# Substitutions in a nanobody designed against a CTLA-2-beta-like protein

A phenylalanine in a loop near the end of the target chain is the most distinctive residue of this site on the CTLA-2-beta-like protein, which also includes neighbouring helical residues. The binder was a 122-residue nanobody (VHH). All structures and binding outcomes described here were computed by a model, not measured.

Target sequence: MASASPSPDPSLDAEWQEWKRKYEKTYSQDEEGHRRMVWEENKKKIEEHNAEYEQGMASFCMGLNEFSDLPE

Starting nanobody: EVQLQASGGGFVQPGGSLRLSCAASGSGFSSYMIGWFRQAPGKEREFVSAISRSGGSSSYYADSVKGRFTISRDNSKNTVYLQMNSLRAEDTATYYCAPIRPYVYKGEPQYWGQGTQVTVSS

Computed backbone of the complex, before any changes:
């Protein structure tokens, strides 16, 4: 964990495992922590966008995909 | 949005090599993560490789191609390359390149450009 981020949000553990299963993700122990933090960042961006969508400020809602563990 | 064109496919014997190119037109090439995908007849399109945006060196590969394929980019030429070595019959497919995002817009149509055919056969 070279990131300054404190730690993953444990309330997201179940969703993380489900996402990994859906997209058949396997990581080394050294890699998983970084991928989880990137995934949490992307999920937060998606949720912020979807709040705008619910308010009629965006045309489409966003969702996670198989690349959501990668930075933009 | 960037427009991408895949090229460099061909016919090659097993164990051979090819280099594919993904050339961009339009603006903002260096702002996109670029991915390679492939689709064999009768199969779903599958991920092959991705490379991070400008200034990054991070590369990502499907397990089936690790150690055999190398992705690279040259932002001065607005081009991403896929060097394919040790080719096998199962690598036969149409190869596509596309910009990648870590999310999908639900309900928005997905568009793929023309691909380039790679055929590995003796």

Residues are numbered sequentially along each chain, not by an antibody scheme. Initially, target Phe67 lay against binder Phe37 and Phe47 in the framework and Ile100 in CDR3, while the following CDR3 residues ran along target residues 60–68. Each round altered the working design, the best nanobody up to that point. Substituted residues always belong to the binder, and their contact partners to the target.

## Round 1

Arg101→Gly removed the side chain of a CDR3 residue whose backbone hydrogen-bonded to target Asn65. The substitution was predicted to weaken binding and was dropped. The hydrogen bond survived, so the contacts offered no explanation; added flexibility or lost positive charge may have been responsible.

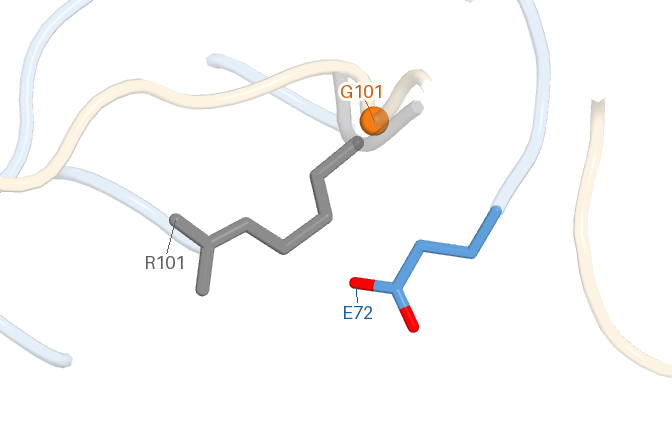
Arg101→Gly with target Glu72, showing the old side chain in gray, the new in orange and the target in blue. The close-ups each come from a single predicted structure, whose polar contacts are dashed; the text goes by what most predictions agree on, which may be fewer bonds.

## Round 2

Pro102→Val + Tyr103→Arg changed adjacent CDR3 residues. The proline had touched target Asn42 and Glu72, with a backbone hydrogen bond to Ser68; the tyrosine had touched Ile46 and Met62, with one to Asn65. Predicted affinity increased, and both were carried forward.

Val102 kept the proline's contacts and added Phe67. Arg103 lost the Asn65 bond but still lay against Ile46 and Met62, hydrogen-bonded to Asn42 and formed a salt bridge with Glu72, despite the like charge of nearby Lys45. Binder Tyr60 gained a hydrogen bond to the target Pro71 backbone. Arginine's long stem and charged tip plausibly suited this partly nonpolar, partly polar surface, although neither substitution was tested alone.

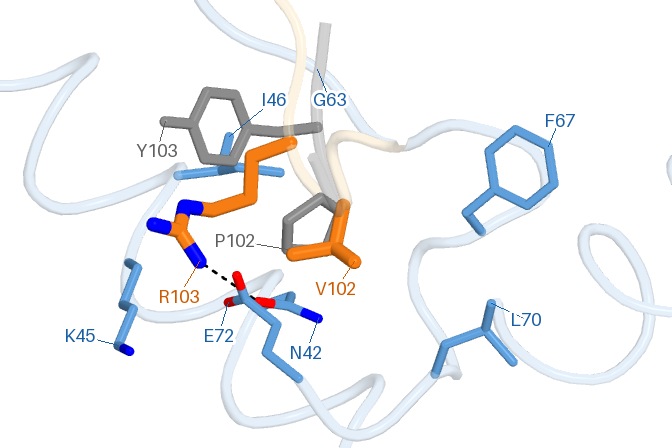
Pro102→Val + Tyr103→Arg among target Asn42, Lys45, Ile46, Phe67 and Glu72.

## Round 3

Met33→Gly + Arg103→Ser shortened a CDR1 residue touching target Leu70 and Glu72, along with the arginine linking Asn42 and Glu72. A large predicted loss followed, and the pair was discarded. The model could not place the nanobody reliably, perhaps because such small residues left both surfaces uncovered.

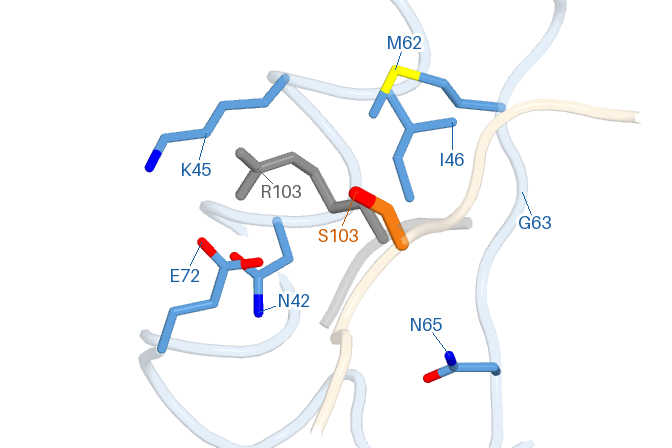
Arg103→Ser with target Asn42, Lys45, Ile46, Met62 and Glu72.

## Round 4

Arg101→Lys + Tyr105→Phe altered the residue bonded to target Asn65 and a CDR3 ring resting on Phe60 and Met62. Predicted affinity was essentially unchanged, and the working design stayed as it was. Lys101 kept the backbone bond, while Phe105 kept both contacts and reached His49. The tyrosine hydroxyl thus appeared dispensable.

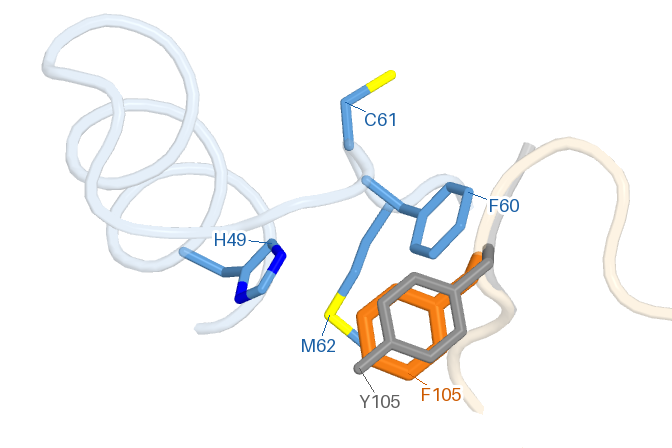
Tyr105→Phe with target His49, Phe60, Cys61 and Met62.

## Round 5

Ser52→Glu + Val102→Thr replaced a CDR2 serine that grazed target Glu72 and the valine lying against Asn42, Phe67 and Glu72. By the model, this variant was much less likely to bind, and it was set aside.

Glu52 touched Pro71. Thr102 hydrogen-bonded to Asn42 and touched Phe67 and Leu70, but left Glu72, and binder Tyr60 lost its bond to target Pro71. An acid near Glu72, a hydroxyl beside Phe67, or both may have been unfavourable.

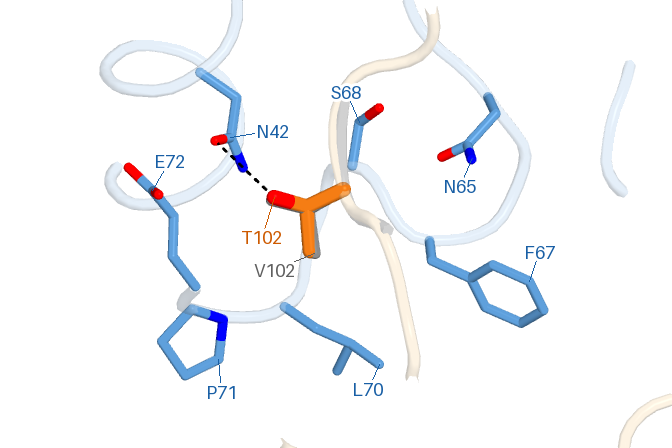
Val102→Thr with target Asn42, Phe67, Ser68, Leu70 and Glu72.

## Round 6

Val104→Leu lengthened a CDR3 residue that touched target Asn65 and shared a backbone hydrogen bond with Gly63. It was expected to reduce affinity sharply and was not retained.

Leu104 moved onto Phe60 and Met62, its backbone now bonding to Asn65. Target Gly63 paired with binder Arg103 instead, binder Tyr105 left target Phe60, and binder Lys106 lost its backbone bond to target Cys61. With tyrosine as its neighbour, the leucine apparently shifted CDR3 out of register.

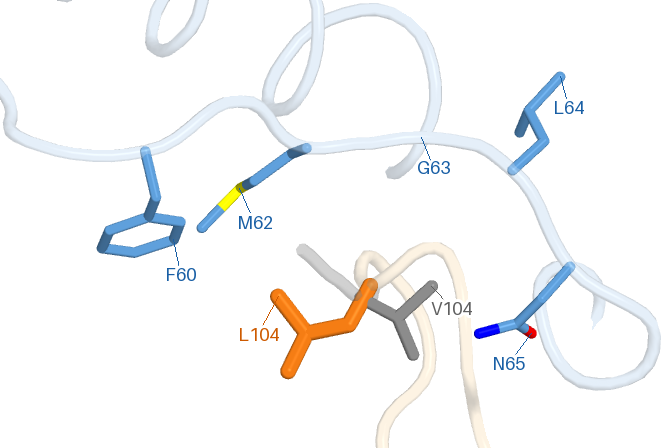
Val104→Leu with target Phe60, Met62, Gly63 and Asn65.

## Round 7

Ile100→Leu exchanged a CDR3 residue resting on target Phe67 for its isomer. The result was a predicted gain, and Leu100 joined the working design. It still touched Phe67, while binder Val102 lost contact with target Asn42. These contacts did not account for the gain, although branching farther from the backbone may have fitted the ring better.

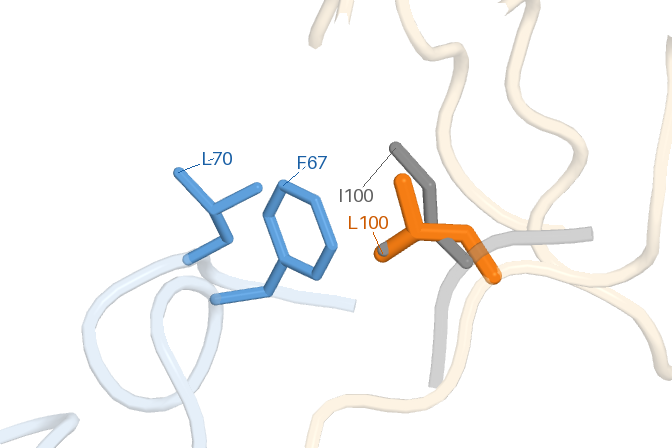
Ile100→Leu with target Phe67 and Leu70.

## Round 8

Arg103→Lys kept the charge of the residue that bonded to target Asn42 and Glu72 and lay against Lys45, Ile46 and Met62. Predicted affinity decreased steeply, so arginine stayed.

Lysine preserved the packing but made neither the hydrogen bond nor the salt bridge. Binder Arg53 and Tyr60 also lost their bonds to the backbone of target Glu72 and Pro71, respectively. Charge alone seemed insufficient, probably because arginine's broad guanidinium group can engage two partners at once.

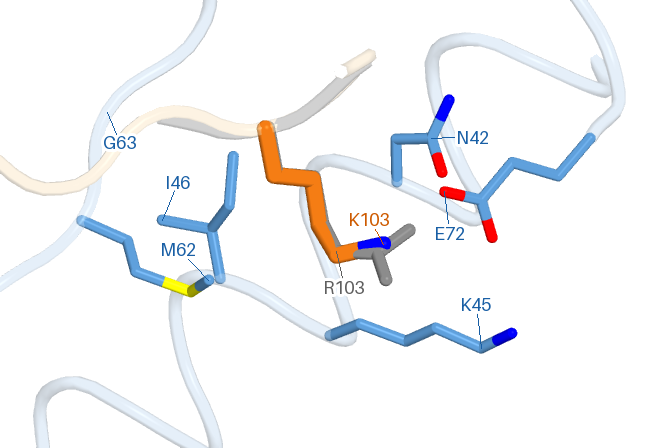
Arg103→Lys with target Asn42, Lys45, Ile46, Met62 and Glu72.

## Round 9

Val104→Leu + Tyr105→Trp enlarged the valine that paired with target Gly63 and touched Asn65, and the tyrosine then touching His49, Phe60 and Met62. The combination was predicted to strengthen binding and was adopted.

Leu104 now kept the Gly63 backbone bond and packed on that glycine, while Trp105 covered Phe60 and Met62 without touching His49. The larger ring may have held this patch and prevented the slippage of round 6. However, Leu100 was also new since then, and tryptophan was never tested alone.

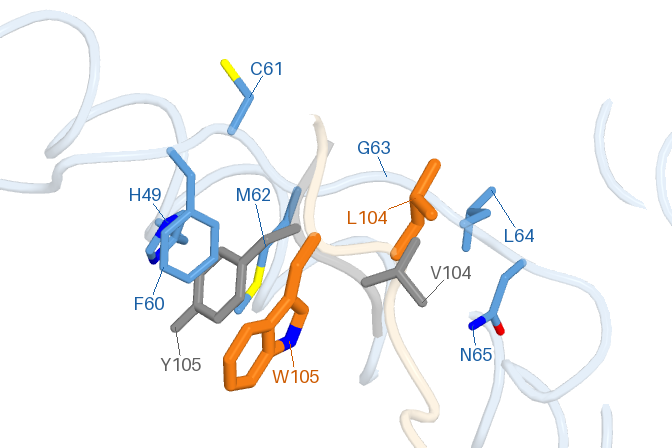
Val104→Leu + Tyr105→Trp with target Phe60, Met62, Gly63 and Asn65.

## Round 10

Leu100→Tyr + Val102→Glu changed both CDR3 residues touching target Phe67; the valine also met Glu72. The model rated binding far less likely, and neither was kept. No dependable complex emerged. Tyrosine may have crowded Phe67, and glutamate may have repelled Glu72.

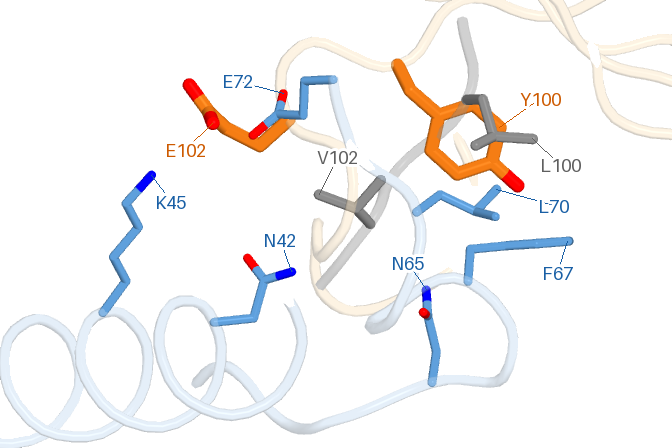
Leu100→Tyr + Val102→Glu laid onto the working design's pose, with target Asn42, Phe67, Leu70 and Glu72.

## Round 11

Met33→Lys + Ser52→Asn replaced the methionine against target Leu70 and Glu72 and the serine at the edge of Glu72. The pair was expected to reduce affinity greatly and was rejected. The binding position was uncertain, so the cause could only be guessed: a charge beside Leu70, or too little room at position 52.

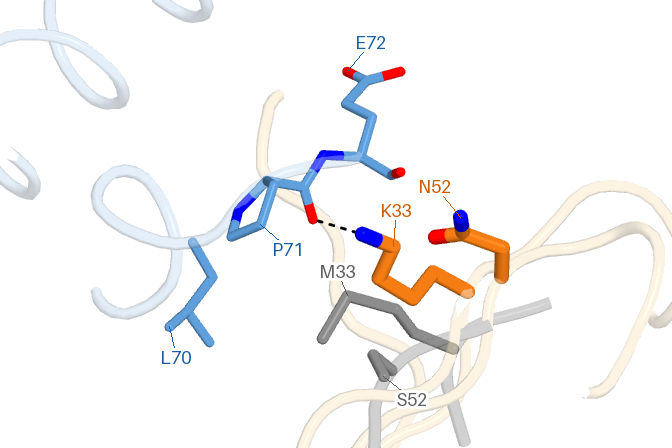
Met33→Lys + Ser52→Asn with target Leu70, Pro71 and Glu72.

## Round 12

Arg53→Ala + Leu104→Phe altered residues that packed on, and paired backbones with, target Glu72 (from CDR2) and Gly63 (from CDR3), respectively. Predicted affinity fell substantially, and the variant was dropped. The model settled on no clear arrangement. Losing a positive charge near Glu72 or forcing a ring against Gly63 could each have contributed.

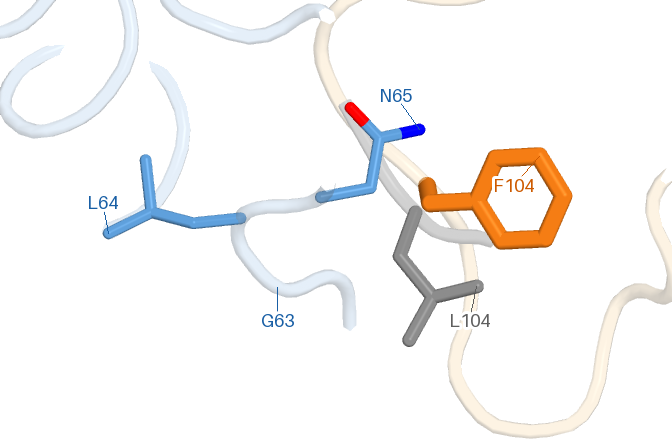
Leu104→Phe with target Gly63, Leu64 and Asn65.

## Round 13

Arg101→Phe + Val102→Arg replaced the residue bonded to target Asn65 and the valine against Phe67 and Glu72. This produced a large predicted loss, leaving the working design unchanged.

Phe101 kept its backbone bond. Arg102 hydrogen-bonded to the Leu70 backbone and formed a salt bridge with Glu72, but binder Arg103 lost its own bridge and took over the target Gly63 pairing from binder Leu104. The new arginine seemed to compete with an existing interaction, although Phe101 may have shared the cost.

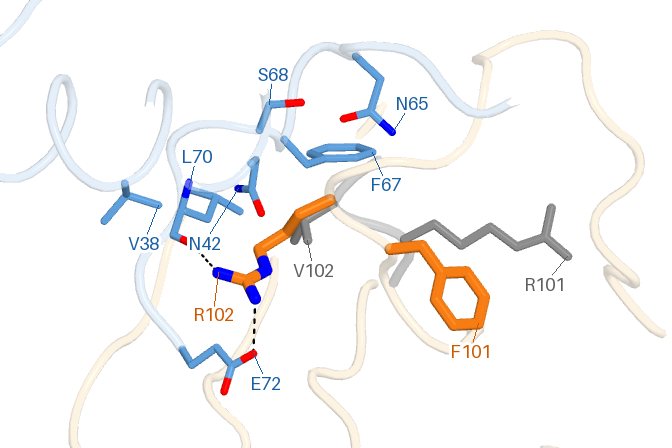
Arg101→Phe + Val102→Arg with target Asn65, Phe67, Leu70 and Glu72.

## Round 14

Met33→Leu + Leu100→Trp changed the residues lying on target Leu70 and Glu72 and on Phe67, respectively. Binding was predicted to weaken markedly, and both were discarded. No trustworthy placement was obtained. Tryptophan was plausibly too bulky beside Phe67, but the effect of Leu33 could not be separated.

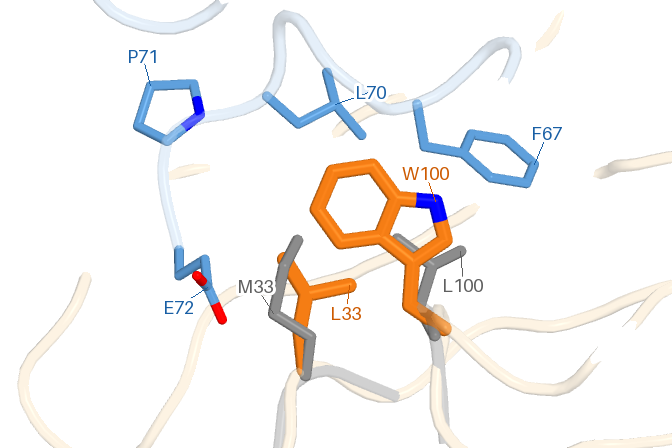
Met33→Leu + Leu100→Trp laid onto the working design's pose, with target Phe67, Leu70, Pro71 and Glu72.

## Round 15

Leu100→Tyr, this time alone, replaced the leucine on target Phe67. The variant was much less likely to bind, by the model, and leucine remained.

Tyr100 touched Phe67 and Leu70 and hydrogen-bonded to the Pro71 backbone. Meanwhile, binder Met33, Arg53 and Tyr60 lost their respective interactions with target Leu70 and the Glu72 and Pro71 backbones. The ring apparently gained contacts by disturbing the target's tail, which could also explain round 10.

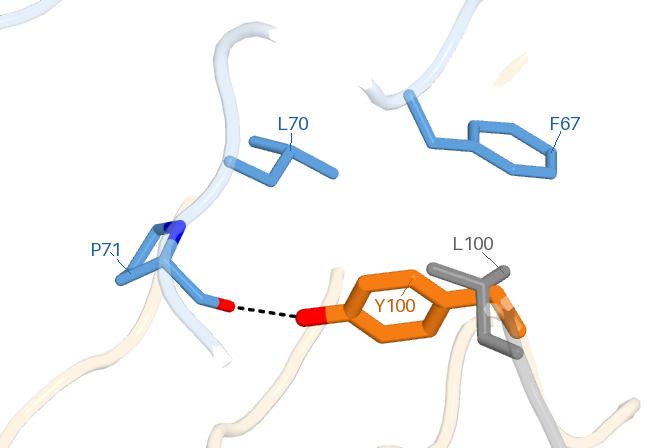
Leu100→Tyr with target Phe67, Leu70 and Pro71.

## Round 16

Arg101→Leu + Glu108→Tyr changed the residue bonded to target Asn65 and a CDR3 glutamate then touching Phe60. Predicted affinity dropped sharply, and the pair was not kept. With no reliable model of the complex, the cause remained open, although every uncharged replacement at position 101 had accompanied a predicted loss.

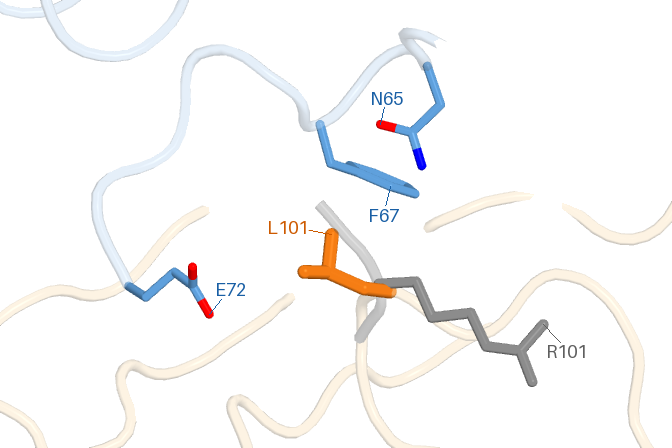
Arg101→Leu laid onto the working design's pose, with target Asn65, Phe67 and Glu72.

## Round 17

Arg53→Leu + Leu104→Ile altered the backbone partners of target Glu72 and Gly63. These substitutions were expected to reduce affinity considerably and were set aside.

Leu53 still touched Glu72 but lost the backbone bond. Ile104 stayed paired with Gly63 and added Asn65, while binder Glu108 left target Phe60. The weakened hold on Glu72 was a plausible cause, though it was not isolated.

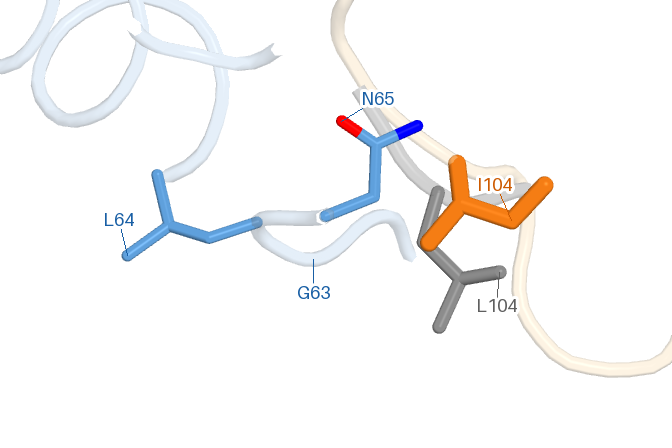
Leu104→Ile with target Gly63, Leu64 and Asn65.

## Round 18

Leu100→Asp + Leu104→Lys placed charges where leucines had met target Phe67 and Gly63. The predicted loss was large, and the working design stood. The model found no convincing bound position, perhaps because both charges would have shed water without gaining a partner.

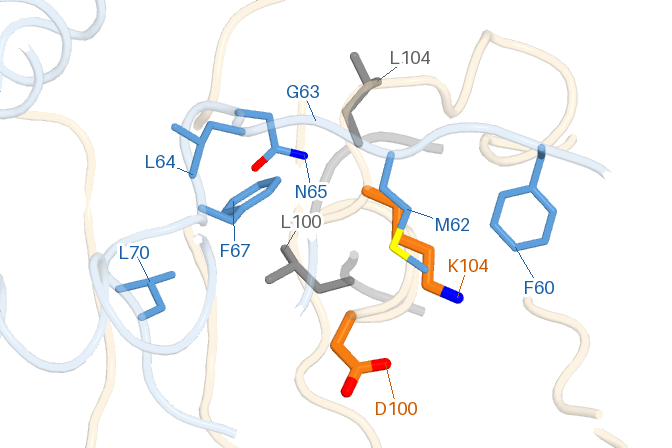
Leu100→Asp + Leu104→Lys with target Phe60, Met62, Gly63, Phe67 and Leu70.

## The resulting design

The best design overall came from round 9 and carried Ile100→Leu + Pro102→Val + Tyr103→Arg + Val104→Leu + Tyr105→Trp. It was predicted to bind far better than the starting nanobody, and its interface was modelled with confidence.

Final nanobody: EVQLQASGGGFVQPGGSLRLSCAASGSGFSSYMIGWFRQAPGKEREFVSAISRSGGSSSYYADSVKGRFTISRDNSKNTVYLQMNSLRAEDTATYYCAPLRVRLWKGEPQYWGQGTQVTVSS

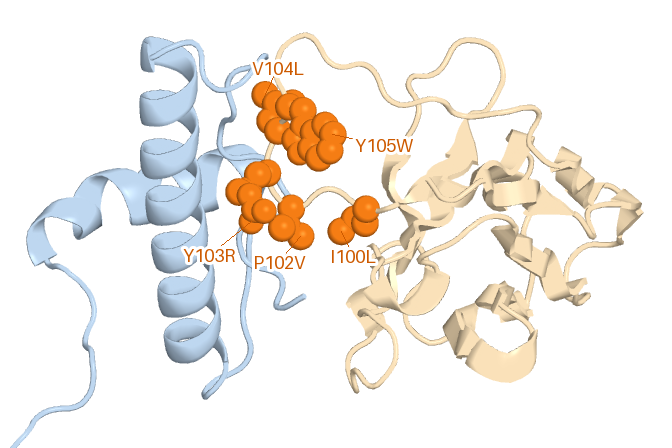
The whole final complex, with the target pale blue, the binder pale orange and side chains differing from the start as orange spheres.

## What the predictions favored

Around target Phe67, the predictions favored modest aliphatic side chains, Leu100 and Val102, alongside framework Phe37 and Phe47. Binder position 103 called for arginine, linking target Asn42 and Glu72. A large aromatic at 105 suited target Phe60 and Met62, and leucine at 104 was favored only in the design containing Trp105 and Leu100.

Backbone hydrogen bonds from binder residues 101, 102, 104 and 106 to target Asn65, Ser68, Gly63 and Cys61 aligned CDR3, with a basic residue apparently preferred at 101. Binder Met33, Arg53 and Tyr60 held the target's tail from Leu70 to Glu72.

The predictions disfavored tyrosine at 100 and lysine at 103. On the weaker evidence of paired substitutions, they also disfavored tryptophan or aspartate at 100, polar or charged residues at 102, phenylalanine or lysine at 104, and the replacements tried at 33, 52 and 53. New contacts were best avoided when they displaced the backbone pairing or the hold on the tail.